The target is a DUF38 domain-containing protein from Caenorhabditis.

Target sequence: MQLESTKDWDLYLDRCPDLGVGFARKFMDIDVNIRSSLNFGSVSNETIDDFIERMGDLKIFDRTDALVRFETNNPEKHMIMKKFERRQYSREHRFVMVVVSADIEASQYDNYLFG

Starting nanobody, numbered sequentially: QVQLVESGGGSVQAGGSLRLSCAASGRTFDIDDMAWFRQAPGKERENVAVILIDDGTTYYAESVKGRFTISRDNAKNTVYLQMNSLKPEDTAVYYCAAKTSDNPRFRKPEIYNYWGQGTQVTVSS

Modelled complex:
């Protein structure tokens, strides 16, 4: 097991009761590698604004109703979280959080978020 | 429960075109999206294009944008990849894939439930 593999996280969860806050802080604490990700479902109508509120003090570089880009403890890395509205056959929404380079442009968000 | 069969591969000169087909059969009603992936020797399988079944929205890898088009014939459960302006670096085995999950990370091959056998595309200079 290499040290780099312990910092490459690719988490898929059915639910995350704290809306991903615990994993976001853990990703920062261990300085996980770029493209580390968290993906979880929600059946409630929780929003990106709810995530931001639960995180507390958060330096935000980009924000929409469905997406936030914020700093980590590493100035070369940011995180992006996006809420994906579930289509037709399920009422479940998915939240995807991914670690990105601080230098990416907004046109690159989808390339990281889609995997 | 779902079978995917690719066809249309072959050899072509750089600048040429090919059209791949992927016929889906079996219990196809749960498919969320279908995709084309490719794998060159010694490289990891990479996403080329995706089509969402419910509304037909398409996505492309940056390396093929403007040259490749994914499309679907609703009546025949068939997805196509029109490949134009082919380059030697497009040489690979091309795979059709389908997933039933609503996981939005559709460029990741591991979330796809069903795979075709692959069809070789070779582009010579």
């Amino acid at each position: 097991m290499q040290l780099e593999s312990t910092k490459d996280w690719d988490l898929y969860l059915d639910r995350c009761p704290d809306l991903g806050v615990g994993f976001a802080r853990k990703f920062m604490d261990i300085d996980v590698n770029i493209r580390s990700s968290l993906n979880f479902g929600s059946v409630s109508n929780e929003t990106i604004d709810d995530f931001i509120e639960r995180m507390g003090d958060l330096k935000i570089f980009d924000r929409t109703d469905a997406l936030v880009r914020f700093e980590t403890n590493n100035p070369e890395k940011h995180m992006i979280m996006k809420k994906f509205e579930r289509r037709q056959y399920s009422r479940e929404h998915r939240f995807v959080m991914v670690v990105v380079s601080a230098d990416i442009e907004a046109s690159q968000y989808d390339n990281y978020l889609f995997g | 429960q779902v079978q995917l069969v690719e066809s249309g591969g072959g050899s072509v000169q750089a600048g040429g075109s090919l059209r791949l087909s992927c016929a889906a059969s079996g219990r196809t009603f749960d498919i969320d999206d279908m995709a084309w992936f490719r794998q060159a020797p010694g490289k990891e399988r990479e996403n080329v294009a995706v089509i969402l079944i419910d509304d037909g929205t398409t996505y492309y890898a940056e390396s093929v944008k403007g040259r490749f088009t994914i499309s679907r014939d609703n009546a025949k459960n068939t997805v196509y990849l029109q490949m134009n302006s082919l380059k030697p670096e497009d040489t690979a085995v091309y795979y059709c894939a389908a997933k039933t999950s609503d996981n939005p990370r559709f460029r990741k091959p591991e979330i796809y439930n069903y795979w075709g056998q692959g069809t070789q595309v070779t582009v010579s200079s």

Computation, rather than experiment, supplies every structure and every effect on binding described here.

## Variant 1: N103D, P104V

With N103D and P104V in CDR3, predicted affinity decreases from that of the starting design, which remains the current lead. Both positions keep their target partners, Y12 and N39 for 103, and F84 and R94 for 104. The cost may be indirect: binder R105 trades its hydrogen bonds to the target's Y112 and L113 backbone for contacts with D10 and L11.

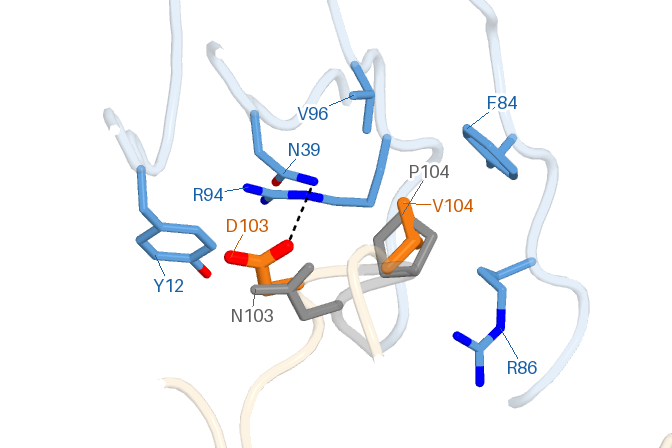
N103D and P104V (old side chains gray, new orange) with target Y12, N39, F84 and R94 (blue). Here and below, any dashes link polar atoms that lie close in one sampled model; a bond that most other predictions lack is treated as absent in the text.

## Variant 2: R105K, K108R

The CDR3 pair R105K and K108R scores far below the current lead. Position 108 keeps its salt bridge to target D10. K105 still reaches target S37 but loses arginine's hydrogen bonds to the Y112 and L113 backbone, suggesting that charge alone cannot replace the branched guanidinium group.

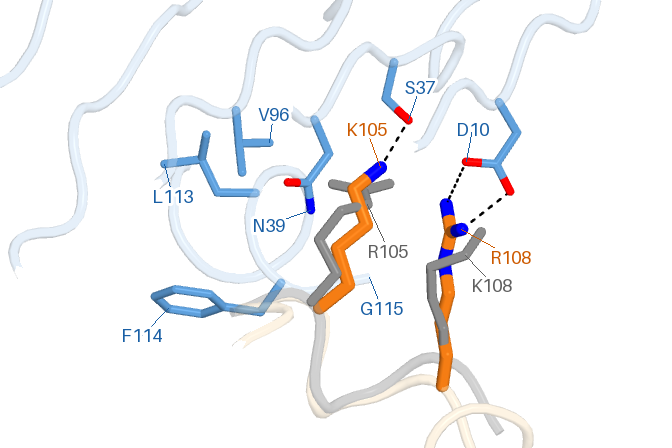
R105K and K108R with target D10, S37, L113 and F114.

## Variant 3: D55S, N103S

D55S in CDR2 and N103S in CDR3 leave predicted affinity essentially unchanged, and neither is kept. Position 55 has no stable target contact in either form. Serine at 103, small and polar like asparagine, preserves the packing against target Y12 and the hydrogen bond to N39.

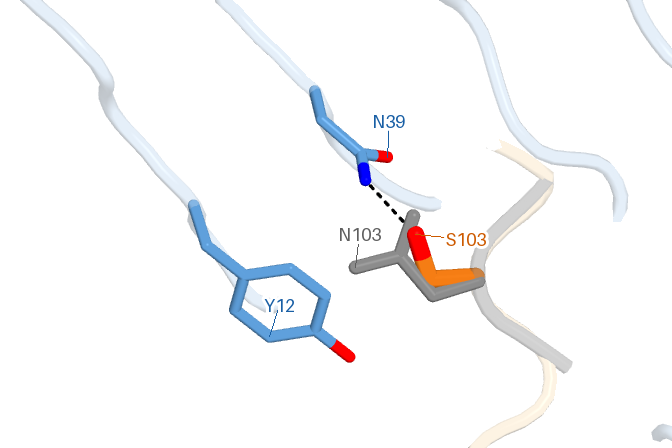
N103S with target Y12 and N39.

## Variant 4: P104F, R105K, R107K, I111Y

Predicted affinity decreases sharply when CDR3 receives P104F, R105K, R107K and I111Y. No reliable binding arrangement emerges, so new contacts cannot be assigned. R105K, shared with variant 2, is a plausible contributor.

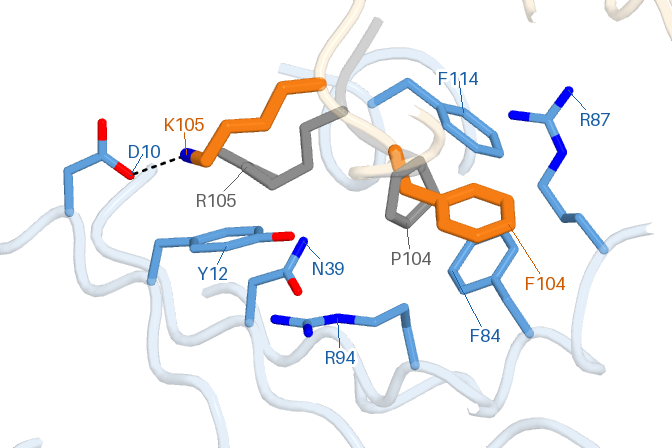
R105K and P104F with target N39, F84, R94 and F114.

## Variant 5: F29S, P104F, R107F, K108R

Combining F29S in CDR1 with P104F, R107F and K108R scores below the current lead. Position 29 stays off the interface. The new rings reach further, F104 to target R91 and F107 to target D110 and N111, but the binder shifts and its N103 loses the hydrogen bond to target N39. The added bulk may unseat the loop.

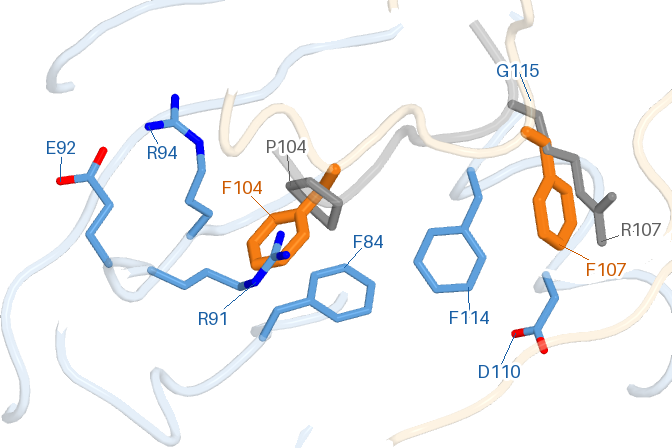
P104F and R107F with target F84, R91, D110 and F114.

## Variant 6: T57I, K108R

T57I in CDR2, together with K108R, increases predicted affinity, and this variant becomes the current lead. Position 57, previously without stable contact, now grazes target R87. R108 retains the salt bridge to target D10 and adds a hydrogen bond to the G115 backbone, while CDR1 gains contacts with target R91. These gains may outweigh binder D54's lost salt bridge to target R87, though neither edit is tested alone.

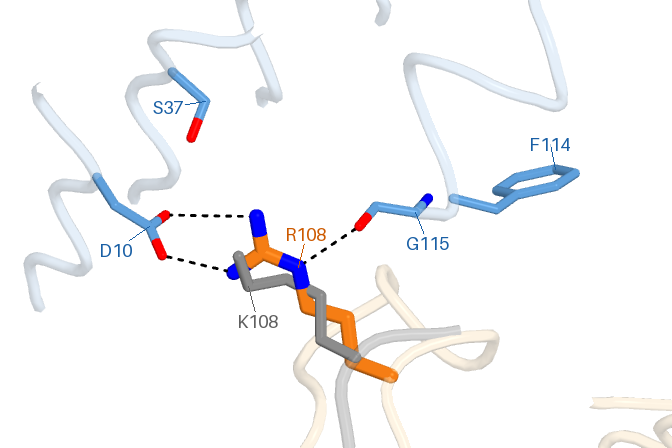
K108R with target D10, F114 and G115.

## Variant 7: D30P, L52H, D102N, R107M

Adding D30P, L52H, D102N and R107M across the three CDRs scores above the current lead, and all four are carried forward. N102 removes a negative charge near target E92 and hydrogen-bonds to S90, giving up a salt bridge to R91. P30 leaves target R91 to rest against Y89. H52 hydrogen-bonds to target R87, which also gains salt bridges from binder D32 and D33. M107 keeps the main-chain hydrogen bond with target F114. Better charge matching may explain the joint gain.

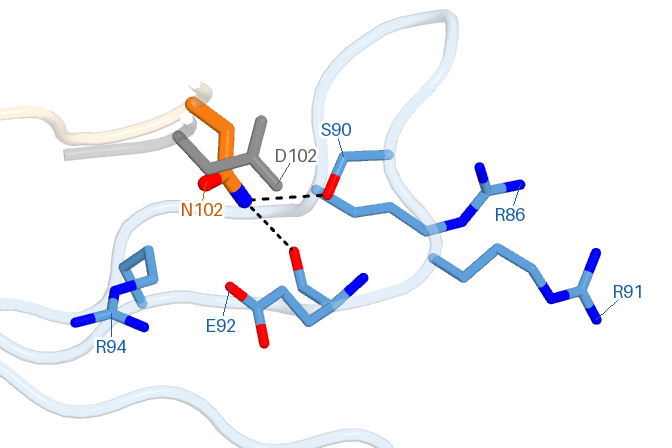
D102N with target S90, R91, E92 and R94.

## Variant 8: D54N, N102G, N103I, F106Y

D54N, N102G, N103I and F106Y bring a large decrease in predicted affinity. The complex is too uncertain to interpret. The edits do remove the charge that paired binder D54 with target R87, and the side chains that hydrogen-bonded to target S90 and N39.

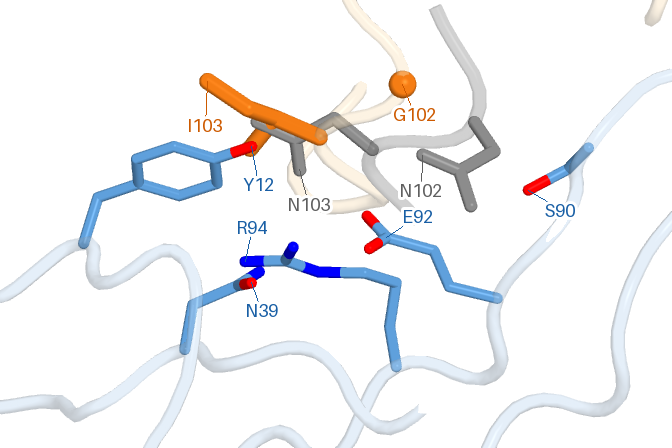
N102G and N103I with target N39, S90 and R94.

## Variant 9: P30L, D33T, Y59R, R105Y

The variant carrying P30L, D33T, Y59R and R105Y scores far below the current lead. Y105 lies against target V96 and F114 but makes none of arginine's hydrogen bonds. L30 loses target Y89, and T33 lacks the salt bridge to target R87. A new bridge from binder R59 to target D110 apparently cannot compensate.

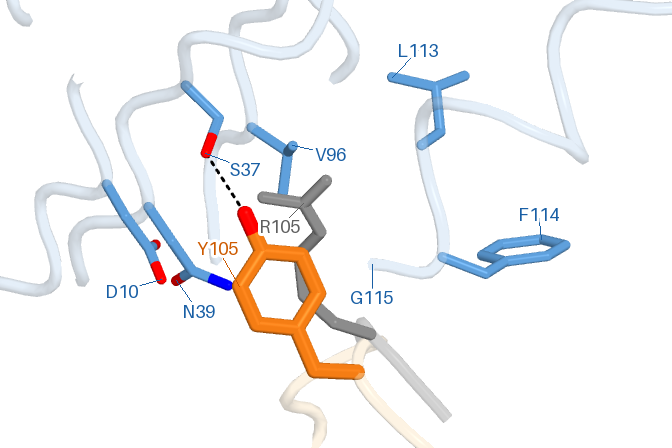
R105Y with target S37, V96, L113 and F114.

## Variant 10: Y59H, F106H

With Y59H in CDR2 and F106H in CDR3, predicted affinity increases, and both edits join the current lead. The histidines sit against target F114 as the larger rings did, and 106 keeps its main-chain hydrogen bond. These unchanged contacts do not explain the gain, although added packing of binder R105 on target F114, and binder D32 on target R87, may contribute.

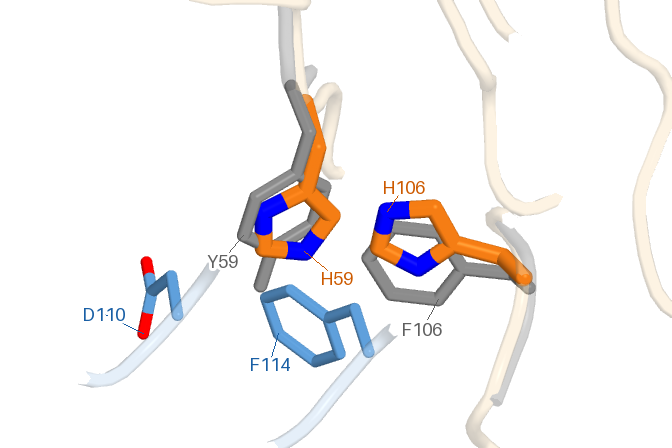
Y59H and F106H with target D110 and F114.

## Variant 11: P30V, D32Q, D33W, M107F

P30V, D32Q, D33W and M107F together score below the current lead. F107 keeps the main-chain bond to target F114, but V30 no longer contacts target Y89. Neutral residues at 32 and 33 forfeit the salt bridges to target R87, a likely cost even though binder D55 picks one up.

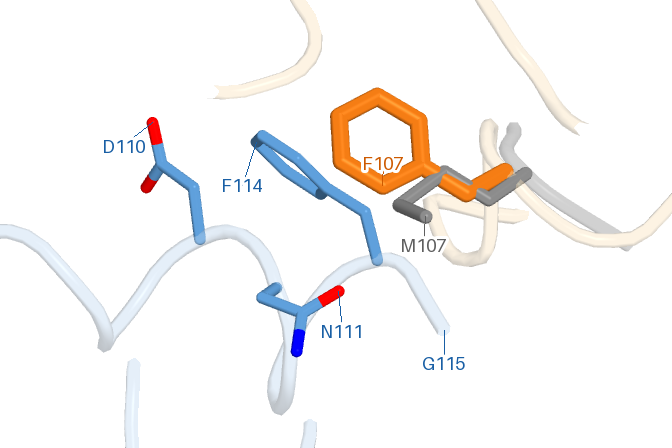
M107F with target N111, F114 and G115.

## Variant 12: P30S, N102L

Predicted affinity decreases with P30S and N102L. Serine loses proline's contact with target Y89. Leucine still touches target E92 and R94 but cannot form asparagine's hydrogen bonds to S90 and E92, suggesting that this polar patch prefers a polar partner.

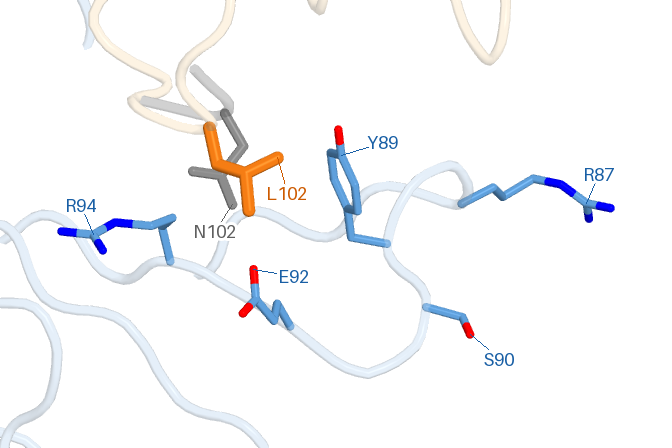
N102L with target S90, E92 and R94.

## Variant 13: D32E, D54P

D32E and D54P score far below the current lead. The longer E32 pairs with target R86 instead of R87, as does binder D33. P54 loses aspartate's contacts with target R87 and Q88. The acidic cluster around R87 thus comes apart, which probably accounts for the drop.

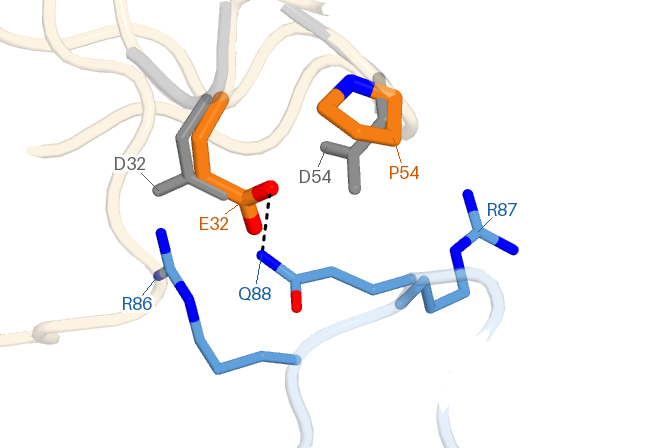
D32E and D54P with target R86, R87 and Q88.

## Variant 14: P30L, H52N, D54Y, P104T

After P30L, H52N, D54Y and P104T, predicted affinity decreases steeply. The replaced residues contacted target F84, R87, Q88, Y89 and R94. The edited binder cannot be placed reliably, leaving the cause unresolved.

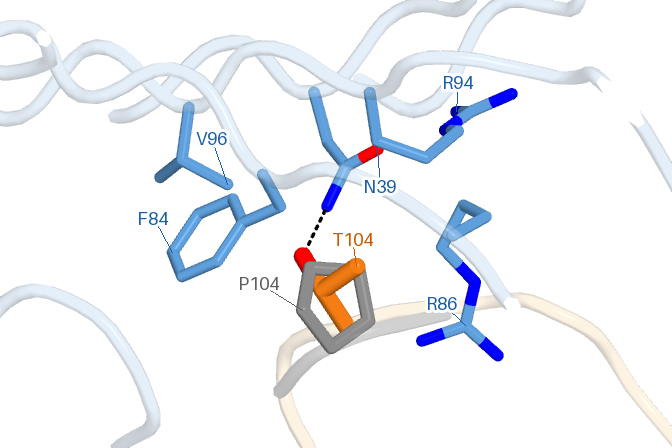
P104T with target F84, R94 and V96.

## Variant 15: D32E, D33S, D54R, R108K

The combination of D32E, D33S, D54R and R108K scores far below the current lead. E32 keeps a salt bridge to target R87, but S33 and R54 do not, and R54 brings positive charge to an already basic loop. K108 still pairs with target D10 but loses the hydrogen bond to G115.

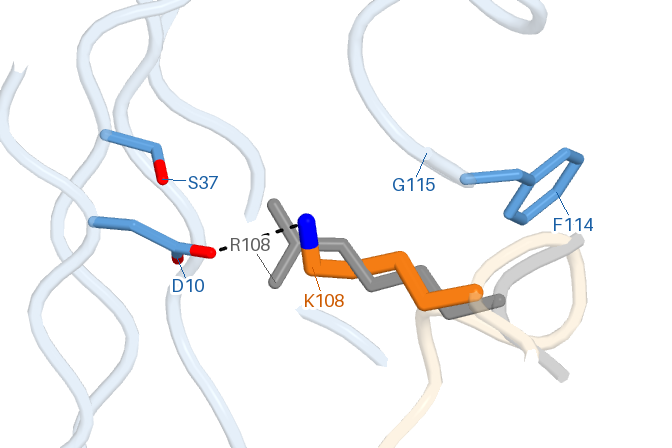
R108K with target D10 and G115.

## Variant 16: R105P, H106K

R105P and H106K greatly decrease predicted affinity, and no dependable complex is obtained. Proline cannot donate the hydrogen bonds that arginine made to target S37, Y112 and L113, and lysine removes a ring from beside target F114. Either loss could matter.

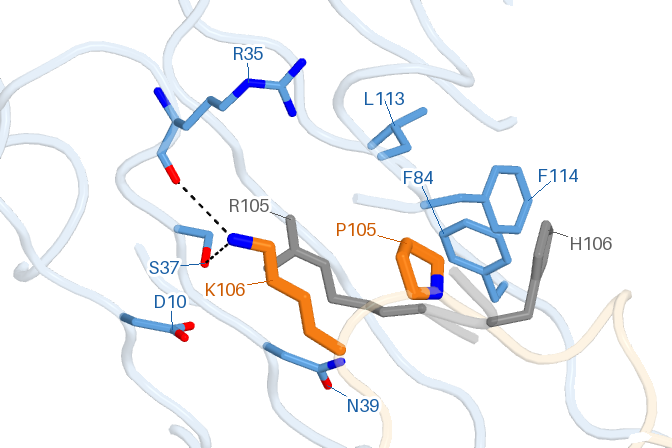
R105P and H106K with target S37, L113 and F114.

## Final design

Variant 10 is the best overall, with predicted affinity far above the start and a confidently modelled interface. It carries D30P, L52H, T57I, Y59H, D102N, F106H, R107M and K108R.

Final sequence: QVQLVESGGGSVQAGGSLRLSCAASGRTFPIDDMAWFRQAPGKERENVAVIHIDDGITHYAESVKGRFTISRDNAKNTVYLQMNSLKPEDTAVYYCAAKTSNNPRHMRPEIYNYWGQGTQVTVSS

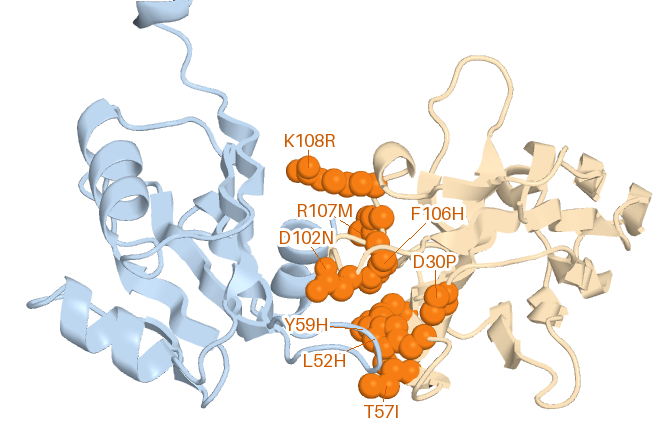
The final complex, with the target pale blue, the binder pale orange and side chains that differ from the start as orange spheres.

## What the target wants

The predictions favor a binder that grips two regions, although grouped edits make each positional preference an inference. At the end of the target chain and the nearby strands, they favor arginine at binder 105, hydrogen-bonding to target S37 and the Y112 and L113 backbone. Arginine also suits binder 108, linking target D10 and G115. Target F114 is held by histidines at binder 59 and 106 and by the main chain of 106 and 107, with methionine accepted at 107. Binder 104 is best left as proline against target F84 and R94, while 103 takes asparagine or serine opposite target N39.

At the target's R87 loop, the predictions favor aspartates at binder 32, 33 and 54, with histidine at 52. Proline at binder 30 meets target Y89, and a neutral, polar asparagine at 102 suits target S90 and E92.

The edits to avoid are chiefly replacements of binder R105 or D54, which always accompany a large decrease in predicted affinity. Replacing binder P30 or P104, removing the CDR1 acids around target R87, or making binder 102 or 103 nonpolar is also disfavored.